The starting design is an antibody Fv set against the DUF3791 domain-containing protein of Treponema primitia, whose sequence here may cover just one domain.

Target: MSDTHPKQADLESLRKESLEKDIIAIIANKANIDVRVAMDIYFHSSLSVQIDGGVYGIQYLDARYLADDLMENESELFAKLVD

Starting design: VH: EVKLQESGGGLVQPGGSLKLSCATSGFDFSKSSMYWVRQTPEKRLEWVAYIHQKGKGKYYPDTVKGRFTISRDNAKNTLYLQMSRLKSEDTAMYYCARSKLSSGAVYWGQGTTVTVSS VL: DIVLTQSPSSLSASLGDTITITCHASQNVQTNLSWYQQKPGNIPKLLIYKSSTRATGVPSRFSGSGSGTGFTLTISSLQPEDIATYYCQQSLTLPETFGGGTKLEIK

Folding the sequences together gives this model.
Amino acid sequence: MSDTHPKQADLESLRKESLEKDIIAIIANKANIDVRVAMDIYFHSSLSVQIDGGVYGIQYLDARYLADDLMENESELFAKLVD
Amino acid sequence: EVKLQESGGGLVQPGGSLKLSCATSGFDFSKSSMYWVRQTPEKRLEWVAYIHQKGKGKYYPDTVKGRFTISRDNAKNTLYLQMSRLKSEDTAMYYCARSKLSSGAVYWGQGTTVTVSS
Amino acid sequence: DIVLTQSPSSLSASLGDTITITCHASQNVQTNLSWYQQKPGNIPKLLIYKSSTRATGVPSRFSGSGSGTGFTLTISSLQPEDIATYYCQQSLTLPETFGGGTKLEIK
Repeated sequence: MSDTHPKQADLESLRKESLEKDIIAIIANKANIDVRVAMDIYFHSSLSVQIDGGVYGIQYLDARYLADDLMENESELFAKLVD
Repeated sequence: EVKLQESGGGLVQPGGSLKLSCATSGFDFSKSSMYWVRQTPEKRLEWVAYIHQKGKGKYYPDTVKGRFTISRDNAKNTLYLQMSRLKSEDTAMYYCARSKLSSGAVYWGQGTTVTVSS
Repeated sequence: DIVLTQSPSSLSASLGDTITITCHASQNVQTNLSWYQQKPGNIPKLLIYKSSTRATGVPSRFSGSGSGTGFTLTISSLQPEDIATYYCQQSLTLPETFGGGTKLEIK
């Protein structure tokens, strides 16, 4: 085996990245926007900070639920996206 | 006028490291998300790194994850790509890019060549 | 990762012809499909985004269509300056991916 097994911290980082990618893809799909625009929205959001910090175990919730929550509760981010 | 100028390419042996720079001007760099894209000698294009304007959001495809690190210095309007544990398949022209999707414009630099060869 | 398969890999055509290039996505990308033109010695240039919207300054003889998994770039009234390699790119799902390219030559 050329690689070591992931540590607990490494597994959490991979899970968070996978969750973020899923959220980004879902909002890109639902808002009919490019993934580059969706990444800009997500990383400006309060949701991204909460997921990064693990507030209330939010990082274990379903990506579809979180994407819907972002679109409903931070809808202003979708209205103001300009290059 | 938007300008993107890559530098830092060169010849390196497998397992080596190299740091690319991209000097930018003509747009608000601190409010732009940035990319590195590469084109292999076979002319295949591959996205290799993304960084959000605030510097916290970074993404890489599996082909370079763990070996490449994108970073930025907003005070210097400069984007970086640290490449480590280089492989022969990393040989390519590396482009710094800013996407302006609202107008359909994509701004690429002229590129810097990285050759990984023994 | 979403694989984009372009067809044909190369073609040769005469001035004034109409040609088509196809791009197939391994998963649904909706309309998040762009086309790039790369002339010899140059960097890639955006032609079409959102499947069918021409980028600024792109002649109307370039048109794009499709959604989901099947996409087409059409070039009508072929001109000498259209000698290039054409690439599709999806931008719905990370990582963003490119097609393998279609090399166009003029007889």

All structures and binding effects described here are inferred by computation, not observed in experiments. Binder residues are marked heavy or light, and unmarked residues belong to the target. Numbering runs sequentially along each chain rather than following an antibody scheme.

The Fv sits on a mostly helical surface. Heavy Y50, heavy Y59 and light L94 share a hydrophobic patch that includes I24, V35, M39 and F43, while heavy H52 and heavy Q53 lie against H44. R36 rests on heavy Y35 and forms a salt bridge with light E96. Light S91 holds D34 and V35, and CDR-L1 hydrogen-bonds to N29, N32 and I33. Each candidate is made from, and compared with, the running best, which at first is this design.

What does heavy G57M do in CDR-H2?

Predicted affinity falls, and the edit is dropped. The glycine only grazes F43, and with methionine there the complex cannot be placed reliably. The loop may need glycine's small size or backbone freedom, though no new contacts are available to confirm this.

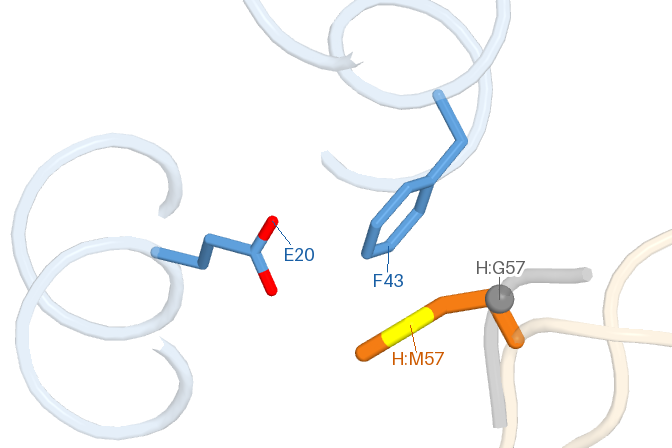
Heavy G57M is shown near E20 and F43, with the old residue in gray, the new side chain in orange and target residues in blue. Each close-up shows one of several predicted models, with close polar atoms joined by dashes; the text goes by what most predictions agree on, which may be fewer bonds.

How does framework-adjacent heavy Y35G, in CDR-H1, fare together with light L94R in CDR-L3?

The pair underperforms in silico and is not kept. Beforehand, the tyrosine supports R36 and the leucine lies against K21, V35 and M39; afterward, the binding arrangement is uncertain. Losing the ring could hurt, as could putting a positive charge beside a lysine and two hydrophobic residues, but the effects cannot be separated.

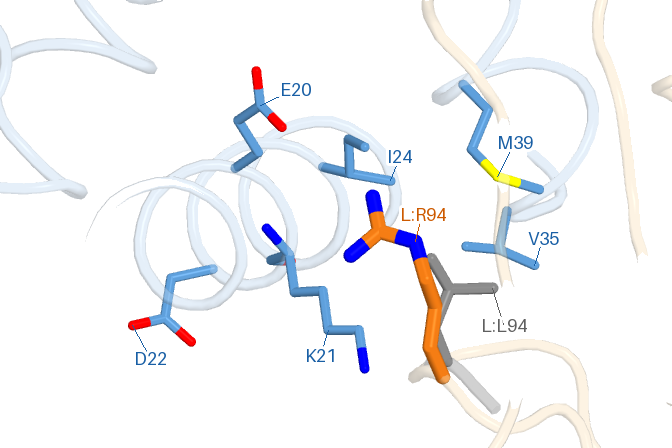
Light L94R is overlaid on the earlier design's pose, near K21, I24, V35 and M39.

What follows from heavy H52N in CDR-H2?

Predicted binding is essentially unchanged, so the starting design stays. Histidine contacts D40, F43 and H44 and hydrogen-bonds to H44, whereas asparagine merely brushes D40 and F43. Light L92 also loses touch with N29. Those particular contacts seem to contribute little on balance.

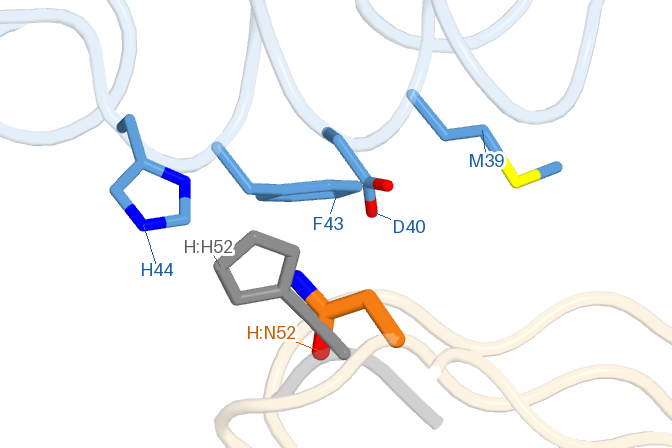
Heavy H52N appears beside M39, D40, F43 and H44.

And light Q30T, in CDR-L1?

It is predicted to destabilize the complex and is set aside. Glutamine lies against N29 and hydrogen-bonds to it, while the threonine candidate has no dependable pose. A shorter, branched side chain may fail to span the same gap despite being polar.

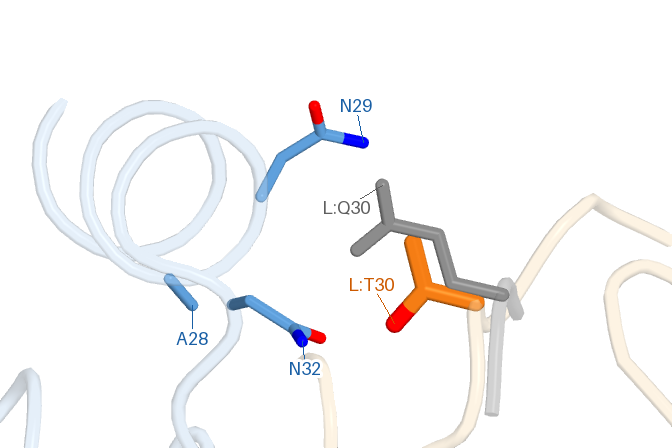
Light Q30T is superimposed on the earlier pose, with A28, N29 and N32.

What happens when heavy H52L is combined with light S91G in CDR-L3?

Predicted binding is reduced, and neither edit is retained. The new geometry is unresolved, but the edits remove the histidine that bonds to H44 and the serine side chain that meets D34. Glycine might also loosen the backbone hydrogen bond between light S91 and V35. The tolerance for heavy H52N casts some suspicion on the serine's loss, although leucine could bring its own problems.

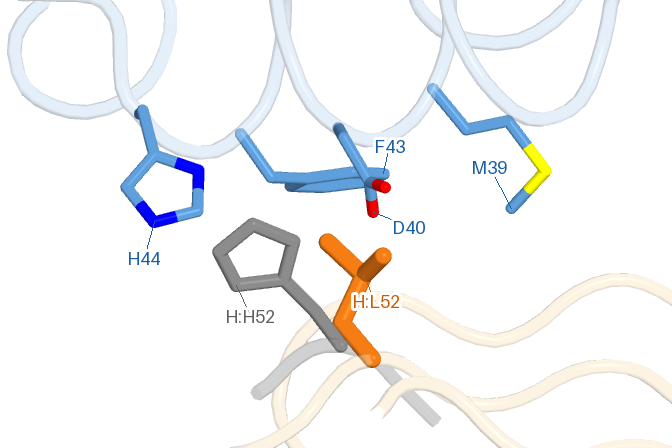
Heavy H52L is drawn with M39, D40, F43 and H44.

How does exchanging one positive residue for another, heavy K56R, play out in CDR-H2?

Predicted affinity rises, and this candidate becomes the running best. Lysine's salt bridge with D52 gives way to hydrogen bonds from arginine to S48 and the backbone of F43. Elsewhere, heavy S99 gains a hydrogen bond to R36 and light L92 leaves N29. Arginine's broad guanidinium group can reach several acceptors at once, which plausibly suits this site.

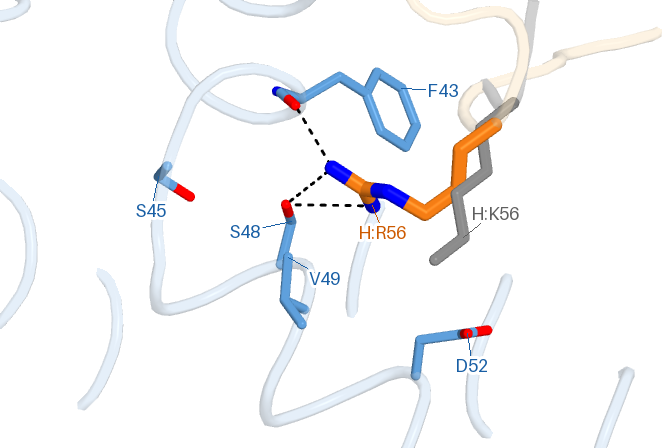
Heavy K56R is shown among F43, S45, S48, V49 and D52.

What comes of adding heavy G55R in CDR-H2 and heavy S99F in CDR-H3?

Predicted affinity stays about level, and the pair is not adopted. Heavy position 55 makes no lasting target contact as either residue. The phenylalanine trades serine's hydrogen bond to R36 for packing against D34, R36 and V37. Heavy R56 gains packing on S48, while heavy L101 loses it on R36, so gains and losses may cancel.

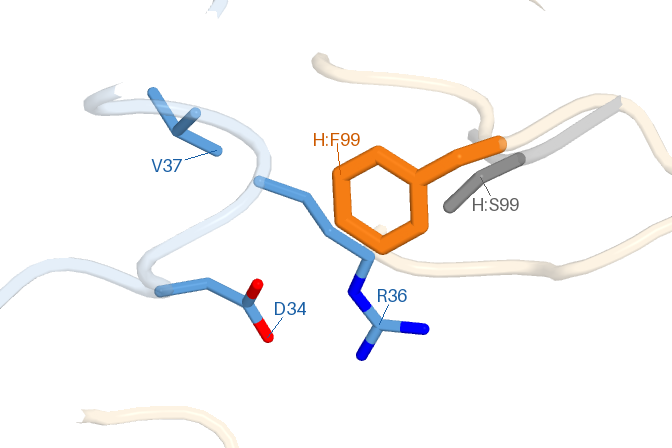
Heavy S99F appears next to D34, R36 and V37.

What about heavy G57T with light S91D?

Predicted affinity is far lower, and both edits are discarded. In the running best, the glycine skims F43 and the serine hydrogen-bonds to D34 and the V35 backbone. No trustworthy pose emerges for the candidate. Aspartate would probably be repelled by D34, and threonine may add to the cost, given that methionine also does poorly in place of this glycine.

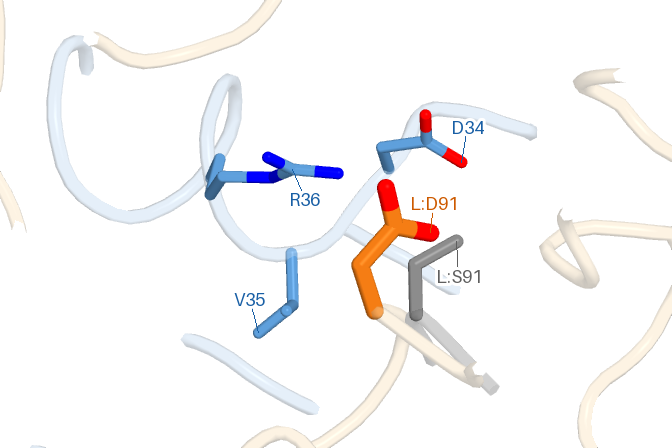
Light S91D is laid over the earlier pose beside D34, V35 and R36.

How does heavy S99F fare when its partner is light N32Q, in CDR-L1?

This pair is predicted to stabilize the complex, and both edits join heavy K56R in the running best. Phenylalanine again gives up serine's hydrogen bond, here to lie against R36 and V37. Where the asparagine bonds only to the I33 backbone, the longer glutamine bonds to the target's N32 and the backbones of N32 and D34, and packs along that whole stretch.

Light Q30 and light T31 also gain contacts with N32, and light L92 returns to N29, though light L94 leaves K21. A closer fit to the target loop is a likely explanation, but neither edit is tested alone.

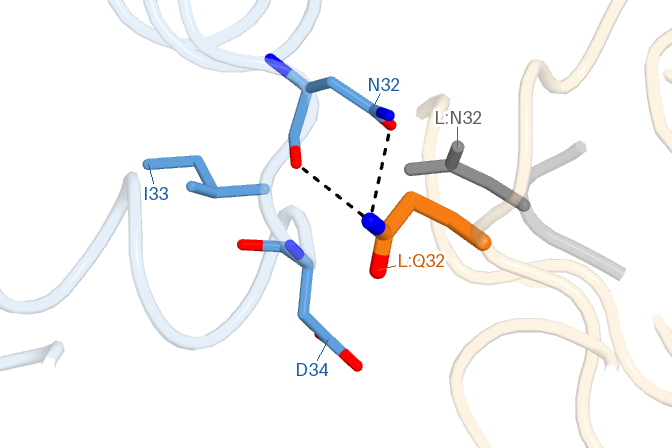
Light N32Q is shown with the target's N32, I33 and D34.

What is the effect of light E96L in CDR-L3?

Predicted affinity falls sharply, so the glutamate stays. It packs against V35 and R36 and forms a salt bridge with R36, despite lying near the negative D34. With leucine, the Fv has no well-defined placement. Pairing with R36 appears to be worth much more than relief from the nearby like charge.

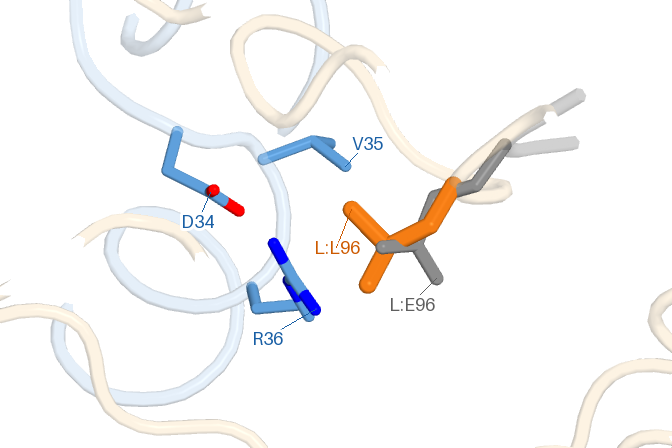
Light E96L is mapped onto the earlier pose, with D34, V35 and R36.

What does removing a hydroxyl through heavy Y35F do?

Predicted binding is about the same, and the running best keeps its tyrosine. Either ring rests against R36, although heavy Y50 loses contact with F43 in this candidate. The aromatic face, a common partner for arginine, seems to matter more than the hydroxyl.

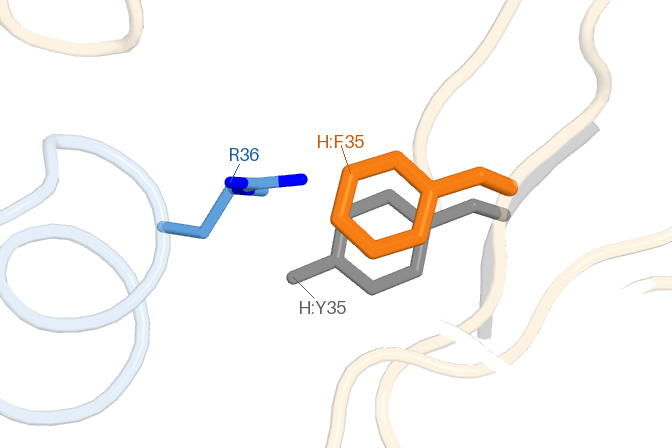
Heavy Y35F is drawn beside R36.

How do light S91R and light E96Y behave together?

They underperform badly in silico and are dropped. Serine's hydrogen bond to D34 and glutamate's salt bridge to R36 depend on the replaced side chains, and the model cannot settle on a new arrangement. Arginine might in principle pair with D34, but two bulky residues probably crowd the site while leaving R36 without its acidic partner.

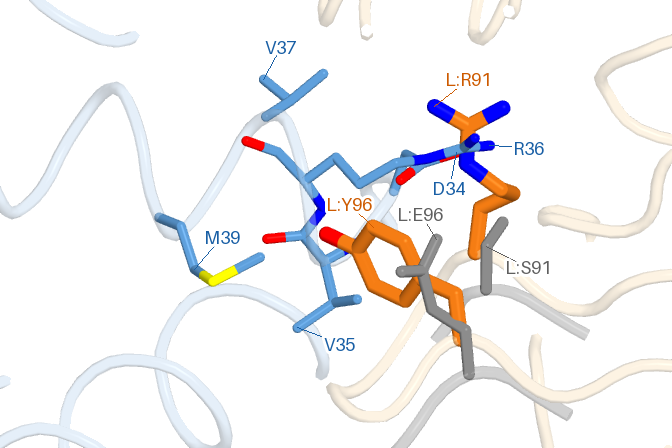
Light S91R and light E96Y are overlaid on the earlier pose near D34, V35, R36, V37 and M39.

What if heavy G55R accompanies light E96L?

Predicted binding is greatly reduced, leaving the running best as it is. The glycine has no steady target contact to lose, the glutamate has its salt bridge with R36, and the candidate's pose is unreliable. Since light E96L causes a large drop alone, it is probably enough to explain this one.

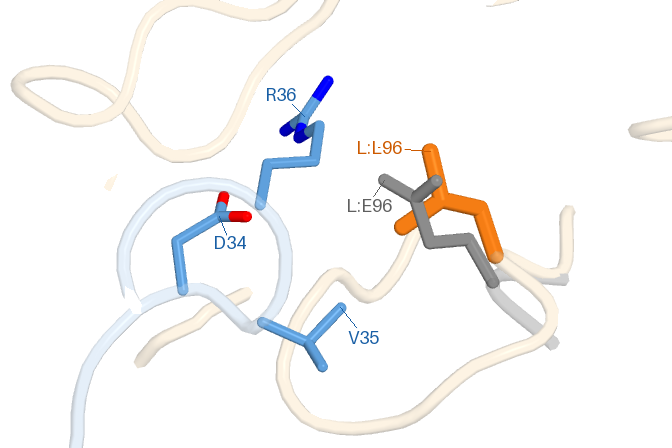
Light E96L from this pair is superimposed on the earlier pose beside D34, V35 and R36.

Where does light L94M lead?

Predicted affinity holds roughly steady, and the edit is not carried forward. Methionine keeps leucine's contacts with V35 and M39 and also reaches K21. Heavy L101 and heavy S102 gain backbone hydrogen bonds to D83, while heavy Y50 parts from F43. The patch apparently accepts either hydrophobic side chain.

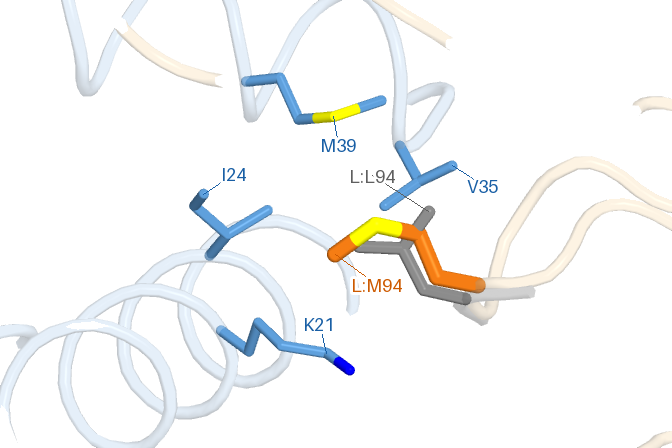
Light L94M appears among K21, I24, V35 and M39.

What does an aromatic residue do in CDR-L1, as light Q30Y?

Predicted affinity is much lower, and glutamine is retained. Glutamine hydrogen-bonds to the N29 backbone and touches the target's N32, whereas tyrosine only leans on N29. Light Q32 trades its bond to the N32 backbone for one to I33, and heavy Y59 loses M39 and F43. New contacts from light S91 to D34 and light L94 to K21 do not compensate. The ring may shift the Fv enough to disturb distant packing.

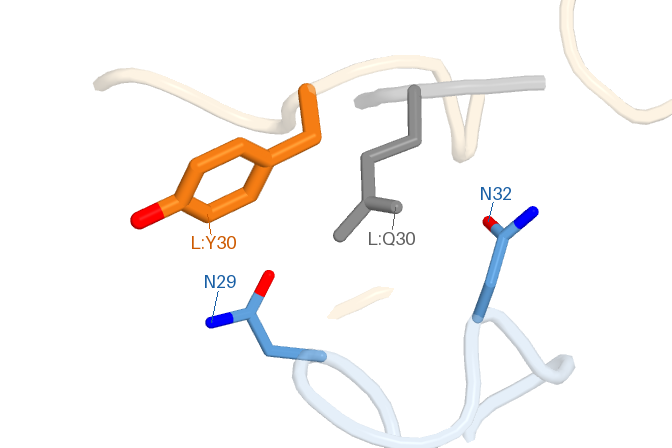
Light Q30Y is shown with the target's N29 and N32.

What results from two serines, heavy Y35S and light E96S?

The pair is predicted to destabilize the complex and is not kept. Tyrosine and glutamate both engage R36, but neither serine stays in contact with the target. Heavy Y59 loses F43, light S91 touches D34 without its hydrogen bond, and heavy W47 picks up M39. Stripping R36 of both partners is the likeliest cause.

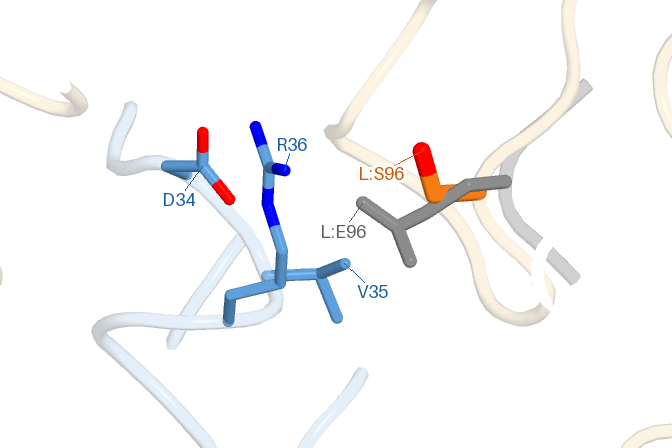
Light E96S is drawn near D34, V35 and R36.

How does heavy Q53R in CDR-H2 combine with light T31Y in CDR-L1?

The candidate underperforms by a wide margin in silico and is set aside. Arginine keeps glutamine's hydrogen bond to H44, packs against it and adds a salt bridge with D40. Heavy K54 also reaches H44, and the CDR-H3 backbone bonds to D83. Tyrosine, however, scarcely meets the target's N32, where threonine makes a hydrogen bond, and light Q32 loses its packing there. Disturbing this loop may outweigh the heavy-chain gains, though neither edit is isolated.

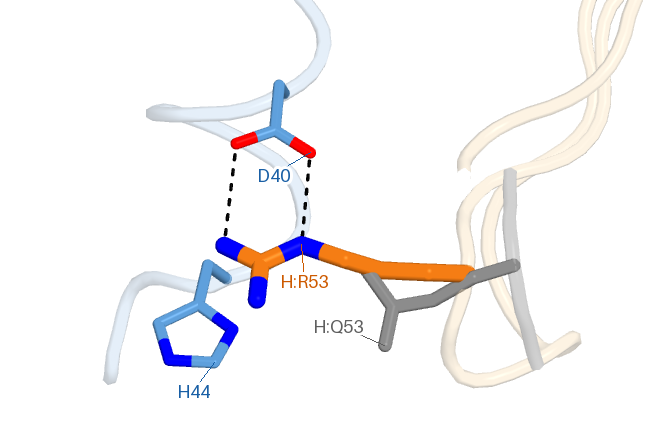
Heavy Q53R appears beside D40 and H44.

What does adding a hydroxyl through heavy F99Y do in CDR-H3?

Predicted binding is effectively unchanged, so phenylalanine stays. Tyrosine still lies against R36 and adds a hydrogen bond to D34, but gives up V37. Backbone bonds to D83 appear, while heavy Y50 loses its packing on F43 and light Q32 its packing on the target's N32. The exchange looks roughly even.

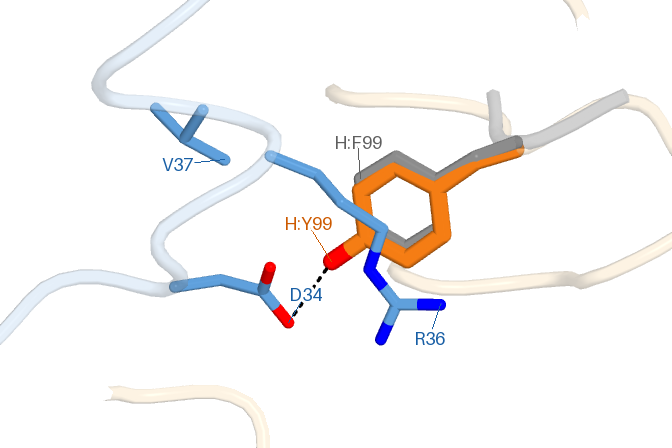
Heavy F99Y is shown with D34, R36 and V37.

Which design comes out best overall?

It is the one carrying heavy K56R, heavy S99F and light N32Q. Its predicted affinity is far higher than that of the starting design, and its interface is modelled with moderate confidence.

Final design: VH: EVKLQESGGGLVQPGGSLKLSCATSGFDFSKSSMYWVRQTPEKRLEWVAYIHQKGRGKYYPDTVKGRFTISRDNAKNTLYLQMSRLKSEDTAMYYCARFKLSSGAVYWGQGTTVTVSS VL: DIVLTQSPSSLSASLGDTITITCHASQNVQTQLSWYQQKPGNIPKLLIYKSSTRATGVPSRFSGSGSGTGFTLTISSLQPEDIATYYCQQSLTLPETFGGGTKLEIK

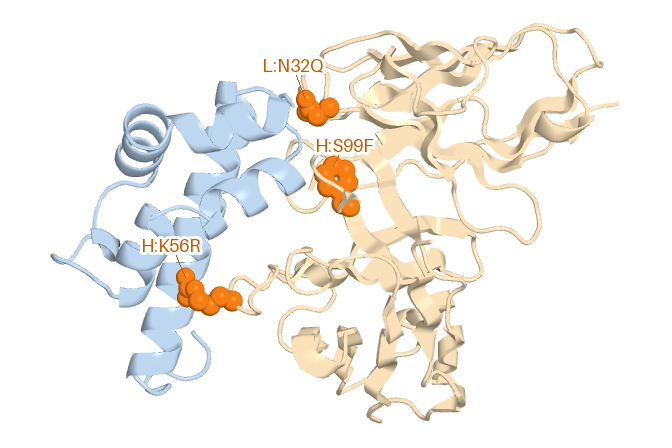
The whole final complex is shown with the target in pale blue, the binder in pale orange and the side chains that differ from the start as orange spheres.

What does this target want from a binder?

The predictions favor an acidic partner and aromatic rings around R36. Light E96 is the clearest requirement, since every candidate that replaces it does worse. Heavy positions 35 and 99 each accept phenylalanine or tyrosine. Nearby, small, polar light S91 suits D34 and the V35 backbone. Glycine, aspartate and arginine there all appear in losing candidates, though always with another edit.

Along N29 to D34, the predictions favor polar side chains with the reach to make hydrogen bonds: light Q30, light T31 and light Q32. The patch around V35, M39 and F43 stays covered by heavy Y50, heavy Y59 and light position 94, where leucine or methionine serves. Arginine is preferred to lysine at heavy position 56, although its partners are uncertain, as the final model has it pairing with E20 and resting against D52. Heavy position 57 is best left as glycine.

The predictions argue against removing the charge partner of R36, placing charged residues at light positions 91 or 94, shortening light Q30, or putting tyrosine at light positions 30 or 31. An extra contact is no guarantee of higher predicted affinity, especially when others are lost along the way.